The binder covers an exposed strand edge of an ACT domain-containing protein from an Armatimonadota bacterium, along with a hydrophobic hollow between sheet and helix on one side and a second strand and short helical stretch on the other. The binder is a 71-residue miniprotein. None of its versions has been made or assayed, so all structures and binding effects here are predictions.

Target sequence: MYNEVRVFVENKPGKLSRVVELLGNAHIDLLALDVADEGQYGVFKILTAEPDRARQVLADAGMTVAFNRVAVIEIEDKPGGLIGLANALERGGLNVTEAYGCILERGKRALFVIKGENLEAIESAASEAGLKSLESLE

Starting binder: SDEEREAAERVGELIARILRGDPDVASVESFYDPDYGAARVLVRTKSGRRIQFIIFWFMNGPVTFMEVLDN

This is the structural model for those sequences.
């Protein structure tokens, strides 16, 4: 299991640029980004190797920020790289409510971020599919 | 399915709309790529960095992958 950083932003232009600037000034890499539109608020979902530092930097700048527990699964970046995982999750009847990811090394390595009701079962399903769950990103 | 494709395209268009309002972004393209089987968002920053988002259907919803395309 891993901490995704969530930033809650009002629907105002430039909020993503400010987040990127703050993390960049602190030398914190943004590995993956997903966005959700909740009407009056936007949510930026951020995957980084340094979630504790990222949260602190953004909170110190006055942003509304929290952790969200997720599973981070390493997959192959190729066609069908997710099929084994999808089959294992479906066999387990596991509900996936959110997912996103990033390509670490084109054609070779990617990270898949999963949120669902039972992260332990999701990580077990990934293991049964021969995939590695990450607890640290360095 | 057409519904899955349209859902992926809507997410790509949301990402593109947000990024077009970003002062560090020089250009954004959002389109469906049948060779990928996915919606794509291609981003170039004013500093010259290139970033891609790839959006496709996974199980019960669209998912977004981010890739930095250059150096």
């Amino acid at each position: 299991m891993y901490n995704e950083v969530r930033v809650f932003v009002e629907n105002k232009p430039g909020k993503l640029s400010r987040v990127v600037e703050l993390l960049g000034n602190a030398h914190i890499d943004l590995l993956a980004l997903d966005v959700a539109d909740e009407g009056q608020y936007g949510v930026f979902k951020i995957l980084t190797a340094e979630p504790d530092r990222a949260r602190q930097v953004l909170a110190d700048a006055g942003m509304t920020v929290a952790f969200n527990r997720v599973a981070v699964i390493e997959i192959e970046d190729k066609p069908g790289g997710l099929i084994g995982l999808a089959n294992a999750l479906e066999r387990g009847g596991l509900n996936v409510t959110e997912a996103y990811g990033c390509i670490l090394e084109r054609g070779k390595r990617a990270l898949f971020v999963i949120k669902g009701e039972n992260l332990e079962a999701i990580e077990s399903a990934a293991s049964e599919a021969g995939l590695k769950s990450l607890e640290s990103l360095e | 399915s057409d519904e899955e494709r349209e859902a992926a395209e809507r997410v790509g268009e949301l990402i593109a709309r947000i990024l077009r309002g970003d002062p560090d972004v020089a250009s954004v393209e959002s389109f469906y790529d049948p060779d990928y089987g996915a919606a794509r968002v291609l981003v170039r920053t004013k500093s010259g960095r290139r970033i891609q988002f790839i959006i496709f259907w996974f199980m019960n919803g669209p998912v977004t992958f981010m890739e930095v395309l250059d150096n």

Strand 4 of the binder pairs with the target backbone at Gly101 and Ile103. Strand 3 and the following loop face the hollow around target Leu82 and Phe112, while helix 1 and its loop lie over target Val35 and Ser17. Each mutant is built on, and compared with, the template, meaning the best design so far. Mutated residues always belong to the binder, and their contact partners to the target.

F58E+F65M replaces two aromatic rings: Phe58 in strand 3, which rests on target Leu82, Ala86 and Phe112, and Phe65 in strand 4, which meets Ile75, Gly101, Cys102 and Phe112. Predicted binding trails far behind that of the template. No reliable complex emerges, plausibly because a carboxylate at 58 is costly to bury among hydrophobic side chains.

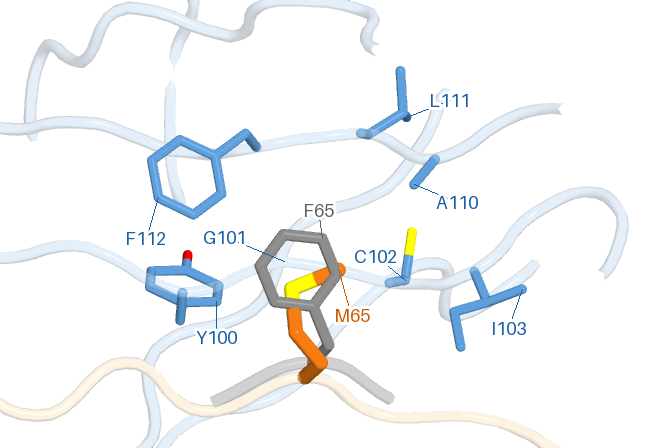
F65M beside target Tyr100 to Ile103 and Phe112, with the old side chain gray, the new one orange and target residues blue. The close-ups each come from a single predicted structure, whose polar contacts are dashed; the text counts only contacts that most of the models share.

G21A+F58W alters Gly21 in helix 1, which grazes target Pro13 and Gly14, and Phe58 in the hollow. Modelled engagement of the target intensifies, and this mutant becomes the template. Ala21 settles against Pro13. Trp58 keeps the old contacts, adds Leu85, Leu89, Val96, Ala99 and Ile114, and hydrogen-bonds to the Leu82 backbone. The larger ring probably fills the hollow better, although the alanine may also contribute.

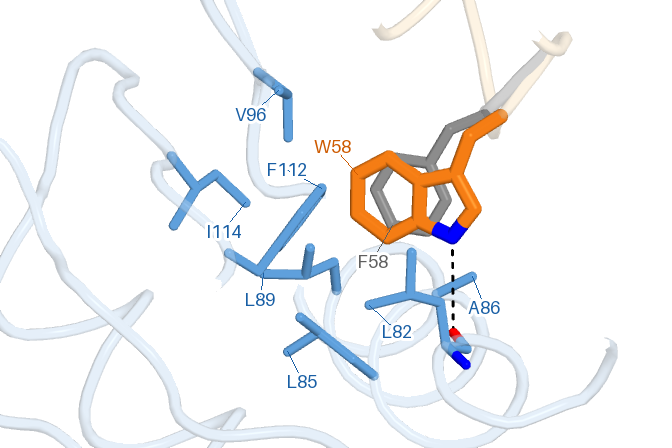
F58W among target Leu82, Leu85, Ala86, Leu89, Val96, Phe112 and Ile114.

D22N+F53Y changes loop residue Asp22, hydrogen-bonded to the side chain and backbone of target Ser17, and Phe53 in strand 3, which lies on Leu33. The bottom line is much poorer predicted binding. Asn22 touches Ser17 without either bond, Tyr53 stays on Leu33, and binder Trp58 loses Val96 and Ile114. The missing bonds or a hydroxyl in nonpolar surroundings could be responsible.

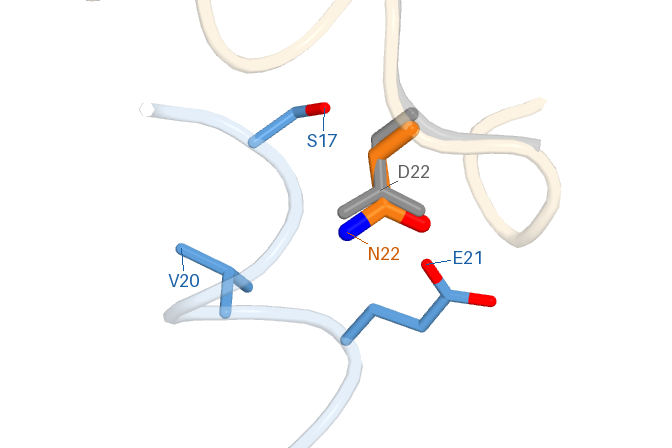
D22N near target Ser17, Val20 and Glu21, with the old binder overlaid on the new pose.

D22N+F53M changes the same partners of target Ser17 and Leu33. On evaluation, this mutant is predicted to bind more weakly than the template. Asn22 keeps the bond to the Ser17 backbone and Met53 reaches Leu33, but binder Trp58 loses its hydrogen bond along with Val96 and Ile114. Small changes here may therefore disturb seating in the hollow.

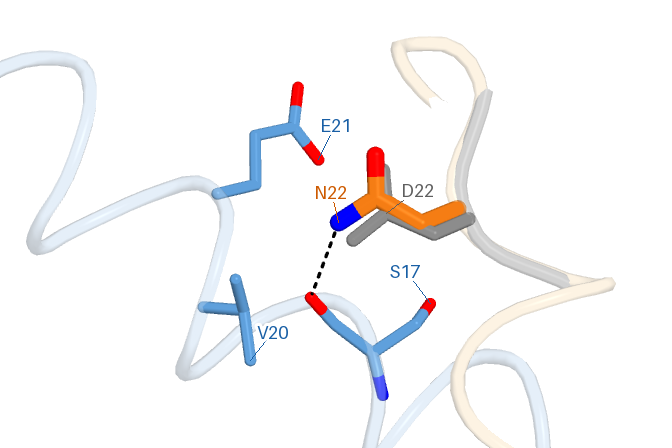
D22N with target Ser17, Val20 and Glu21, the old binder superposed on the new pose.

V63L+T64S falls in strand 4, where Val63 touches target Ala99 and Thr64 pairs backbone to backbone with Gly101. The expectation is that it greatly weakens binding. The binder has no dependable placement. Leucine and serine both lack the β-branching that favors strands, so the pairing edge may be less well formed.

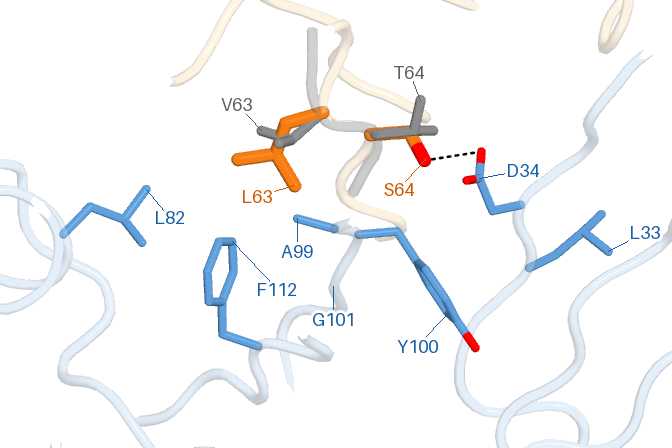
V63L+T64S near target Leu33, Asp34, Ala99, Gly101 and Phe112.

W58F+E67W replaces Trp58 in the hollow and Glu67 in strand 4, which lies against target Ile103 and forms a salt bridge with Arg106. If it is applied, binding is predicted to drop sharply. Phe58 reaches only Leu82, Ala86 and Phe112, and Trp67 touches Ile103 and Arg106 without pairing charges. Both losses probably count.

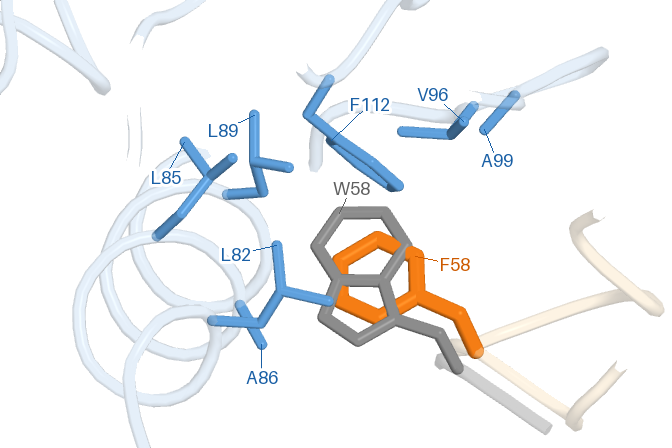
W58F among target Leu82, Ala86, Leu89, Val96 and Phe112.

W58Y+M66I changes Trp58 together with Met66 in strand 4, whose side chain covers target Leu30, Leu31 and Ala32 while its backbone bonds to Gly101 and Ile103. Computed binding falls far short of the template's. No credible pose is found. Tyrosine may bring an unsatisfied hydroxyl into the hollow, and isoleucine lacks the reach of methionine.

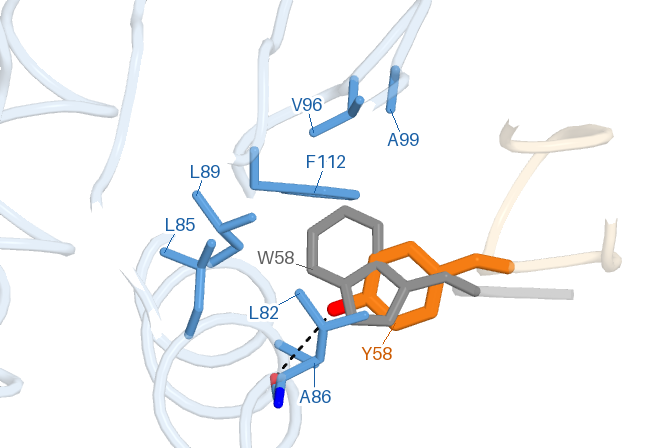
W58Y among target Leu82, Leu85, Leu89, Ala99 and Phe112.

D24I+F53D replaces loop residue Asp24, which hydrogen-bonds to target Ser17 in this template, and Phe53 on Leu33. Predicted engagement wanes severely. The complex is too uncertain to assign contacts, but removing a polar partner from serine and offering a charge to leucine are both likely mismatches.

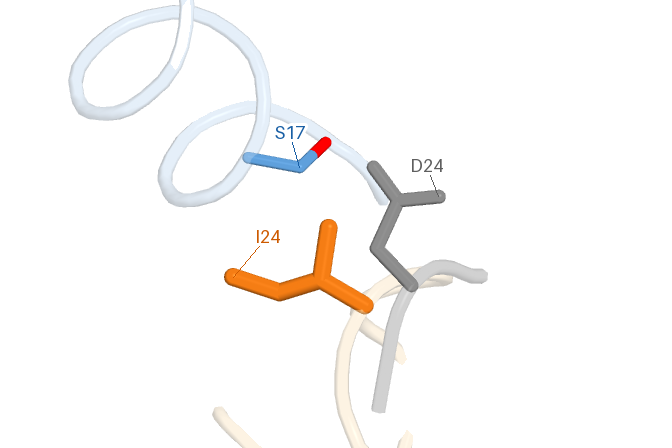
D24I beside target Ser17.

V11K+M66R changes Val11 in helix 1, which has no lasting target contact, and Met66, which lies over Leu30 to Ala32. The net result is improved predicted binding, and the pair is carried forward in the template. Lys11 forms a salt bridge with Asp34 and a hydrogen bond to the Val35 backbone. Arg66 preserves the strand pairing, still touches Leu30, and bonds to the backbones of Leu30 and Leu31. These long donors appear to satisfy available oxygens on the target, though their contributions cannot be separated.

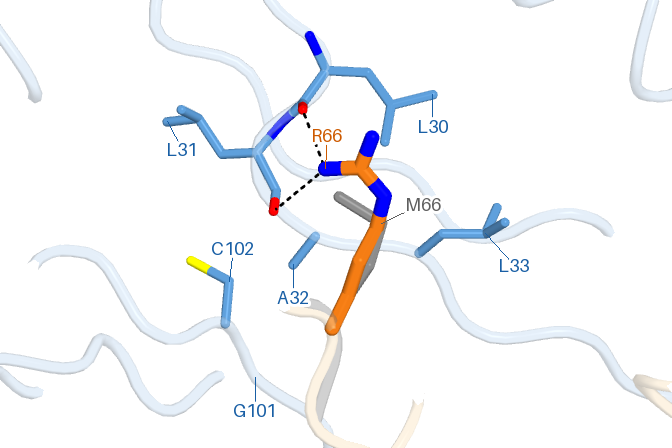
M66R beside target Leu30 to Leu33, Gly101 and Cys102.

I18V+V68D shortens Ile18 in helix 1, which leans on target Val35, and replaces Val68 in strand 4, which has no regular partner. It is expected to weaken binding greatly. No trustworthy arrangement results. Reduced helix packing and the poor strand propensity of aspartate are both possible causes.

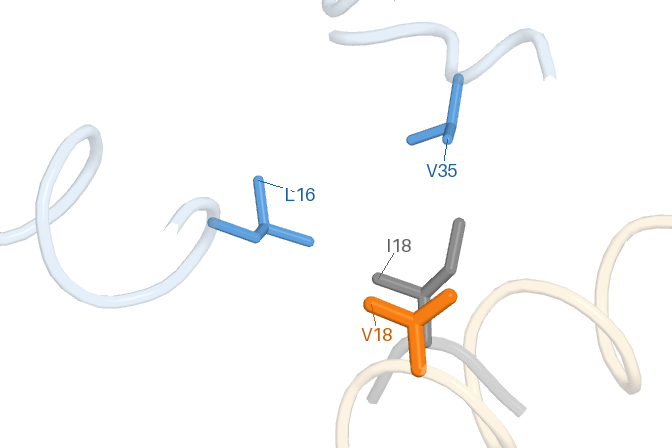
I18V near target Leu16 and Val35.

W58F+R66K replaces Trp58, now against target Leu82, Leu85, Ala86, Leu89, Val96 and Phe112, and Arg66, bonded to Leu30 and Leu31. With these mutations, computed binding goes down steeply. Phe58 gives up Leu85, Leu89 and Val96, while Lys66 keeps the bond to Leu30 but loses that to Leu31. Conserving aromaticity and charge seems insufficient without the matching size and shape.

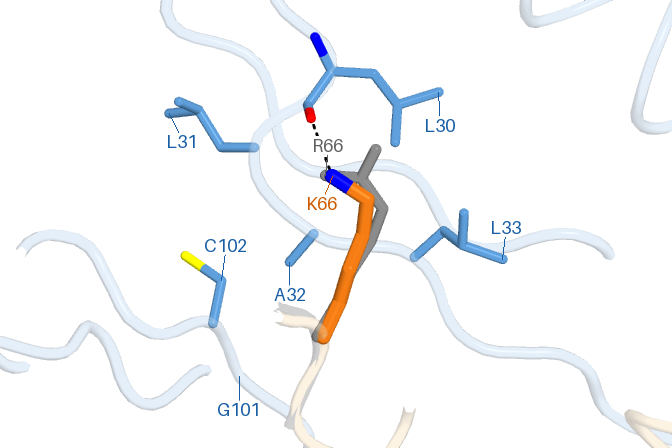
R66K beside target Leu30 to Leu33, Gly101 and Cys102.

P23A+F65Y changes Pro23, a loop residue now without a steady partner, and Phe65, which contacts target Ile75, Leu82, Gly101, Cys102 and Phe112. Predicted binding trails that of the template. Ala23 gains nothing, and Tyr65 picks up Ile103 but leaves Ile75, Leu82 and Cys102. Its hydroxyl may push the ring out of a nonpolar seat, and the loop may loosen without proline.

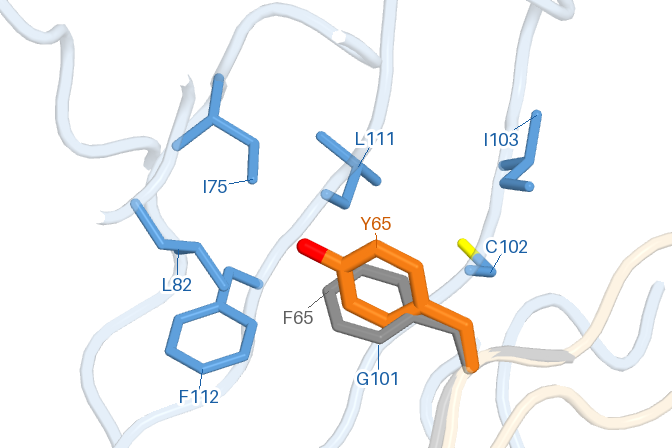
F65Y among target Ile75, Leu82, Cys102, Ile103 and Phe112.

P23N+W58I alters the same unengaged proline and Trp58 in the hollow. Modelled engagement fades markedly. Asn23 finds no steady partner, Ile58 only brushes target Leu82 and Phe112, and binder Phe56 and Asn60 lose Leu82 and Val96, respectively. An underfilled hollow apparently unsettles the neighboring contacts too.

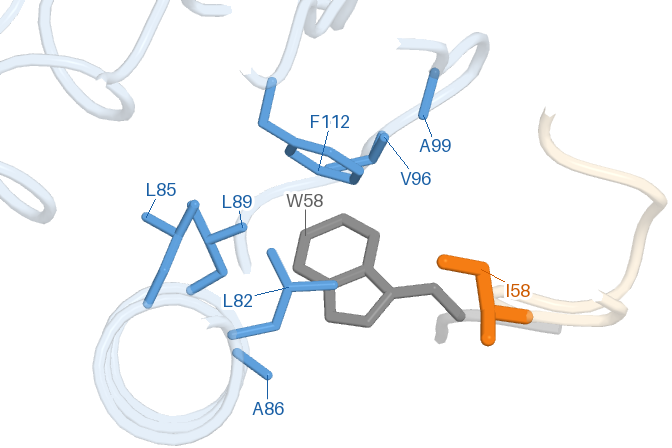
W58I among target Leu82, Ala86, Leu89, Val96 and Phe112.

D22E+F53M lengthens Asp22, which now simply rests on target Ser17, and removes the Phe53 ring from Leu33. The upshot is far poorer predicted binding. No well-defined complex is obtained, so contacts cannot explain the size of the loss.

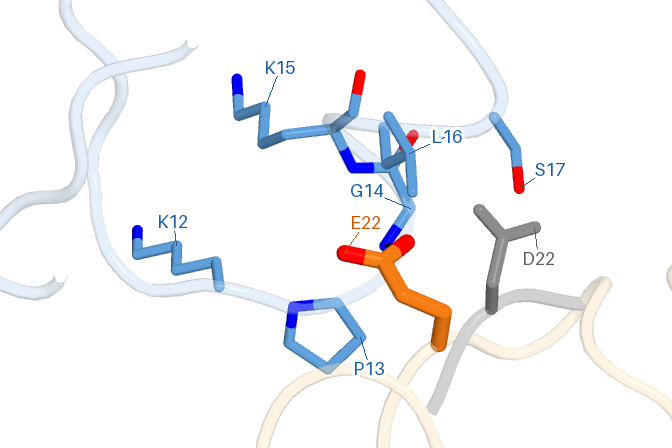
D22E beside target Lys12 to Ser17.

W58F+E67Q exchanges Trp58 in the hollow and Glu67, the charge partner of target Arg106. Once evaluated, the mutant is predicted to bind more weakly than the template. Phe58 again meets only Leu82, Ala86 and Phe112, and Gln67 keeps Ile103 without the salt bridge. Each return to phenylalanine has fared worse, which suggests that tryptophan matters, although a second mutation is always present.

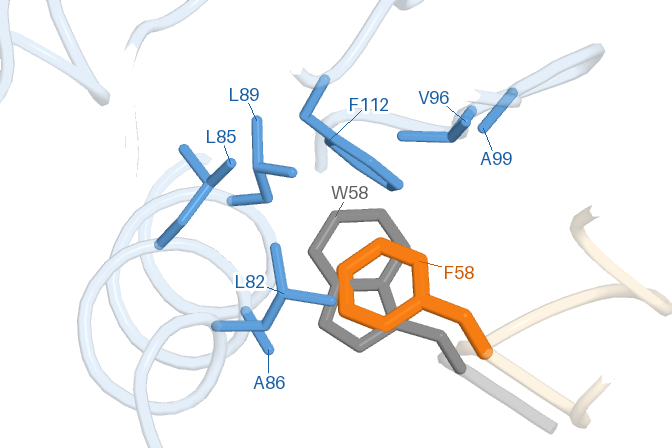
W58F with target Leu82, Leu85, Ala86, Leu89 and Phe112.

N60V+E67Y replaces loop residue Asn60, hydrogen-bonded to the backbone of target Val96, and Glu67, paired with Arg106. The prediction is that it weakens binding substantially. Val60 merely skims Val96 and Thr97, Tyr67 retains only Ile103, and binder Arg66 loses its bond to Leu31. Polar links seem to be surrendered with little packing in return.

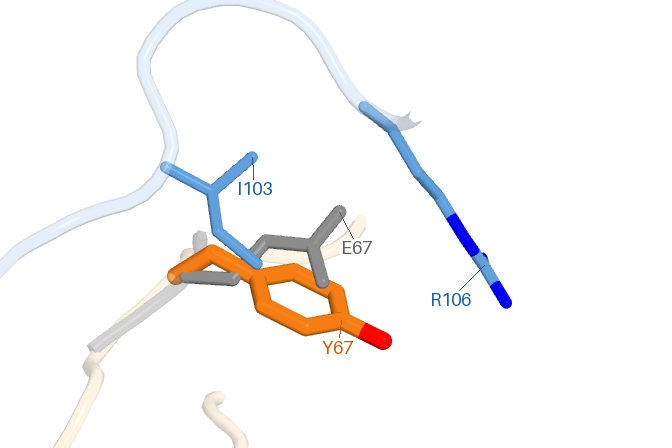
E67Y beside target Ile103 and Arg106.

T64V+F65M changes Thr64, paired with target Gly101, and Phe65, seated among Ile75, Leu82 and Phe112. If it is applied, computed binding stays about flat, and the template is retained. Val64 keeps the backbone bond, and Met65 holds Gly101, Cys102 and Phe112 while losing Ile75 and Leu82. A β-branched residue followed by a flexible nonpolar one appears adequate, which points to Glu58 as the likelier burden in F58E+F65M.

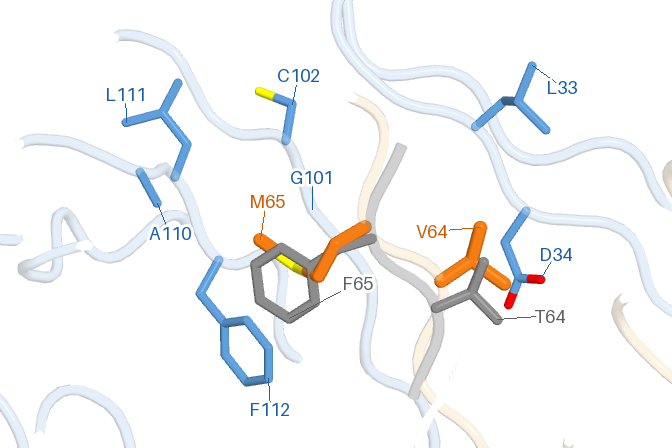
T64V+F65M near target Leu33, Asp34, Gly101, Cys102 and Phe112.

K11R+T64I replaces Lys11, which engages target Asp34 and the Val35 backbone, and Thr64 opposite Gly101. Predicted binding lags behind that of the template. Arg11 keeps the salt bridge but loses the Val35 bond, while Ile64 stays paired and also presses on Asp34. The lost bond or nonpolar crowding of that carboxylate may account for the decline.

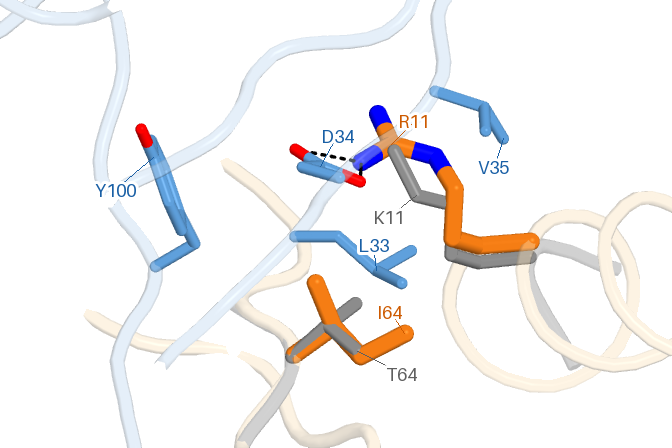
K11R+T64I near target Leu33, Asp34, Val35 and Tyr100.

D24E+F65L changes Asp24, now only grazing target Ser17, and Phe65 in its seat by Ile75 and Phe112. Computed engagement wanes sharply. The binder shifts, with Glu24 close to the like-charged target Glu21 and Leu65 making only glancing contact with Leu33 and Tyr100. Repulsion and the vacated seat are both plausible contributors.

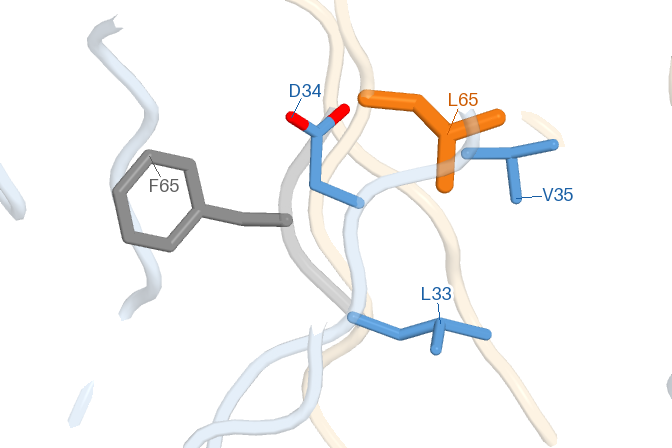
F65L near target Leu33, Asp34 and Val35, with the old binder overlaid on the new pose.

The best design overall carries V11K+G21A+F58W+M66R. Its interface is modelled with confidence, and it is predicted to bind far better than the starting binder.

Final binder: SDEEREAAERKGELIARILRADPDVASVESFYDPDYGAARVLVRTKSGRRIQFIIFWWMNGPVTFREVLDN

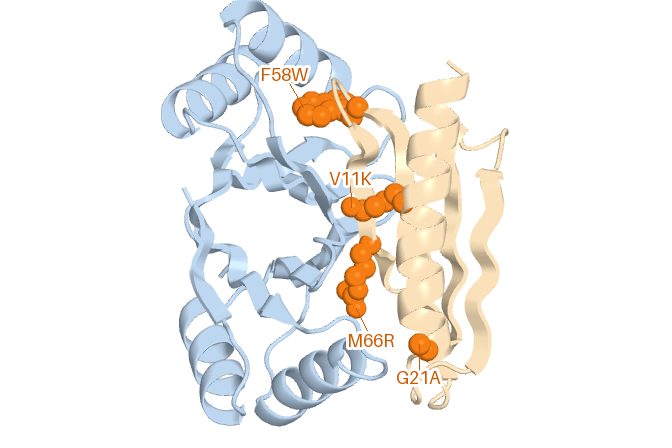
The final complex, with the target pale blue, the binder pale orange and the side chains that differ from the start as orange spheres.

The predictions favor a binder that pairs its backbone at positions 64 and 66 with target Gly101 and Ile103 and fills the adjacent hollow with tryptophan at 58. They favor keeping Val63 and a small β-branched residue at 64, with phenylalanine at 65, where methionine is tolerated alongside Val64. Binder Leu14, Ile18 and Phe53 supply nonpolar cover for target Val35 and Leu33, and binder Ala21 meets target Pro13.

Around this core, the favored polar links run from binder Lys11 to target Asp34 and Val35, from Arg66 to the Leu30 and Leu31 backbone, from Asn60 to the Val96 backbone, and from Glu67 to Arg106. The predictions disfavor smaller or charged residues at 58, tyrosine or leucine at 65, loss of the charge at 67, and replacement of Phe53 or the loop aspartates near target Ser17. Because every mutant carries a pair of mutations, these single-position preferences remain inferences.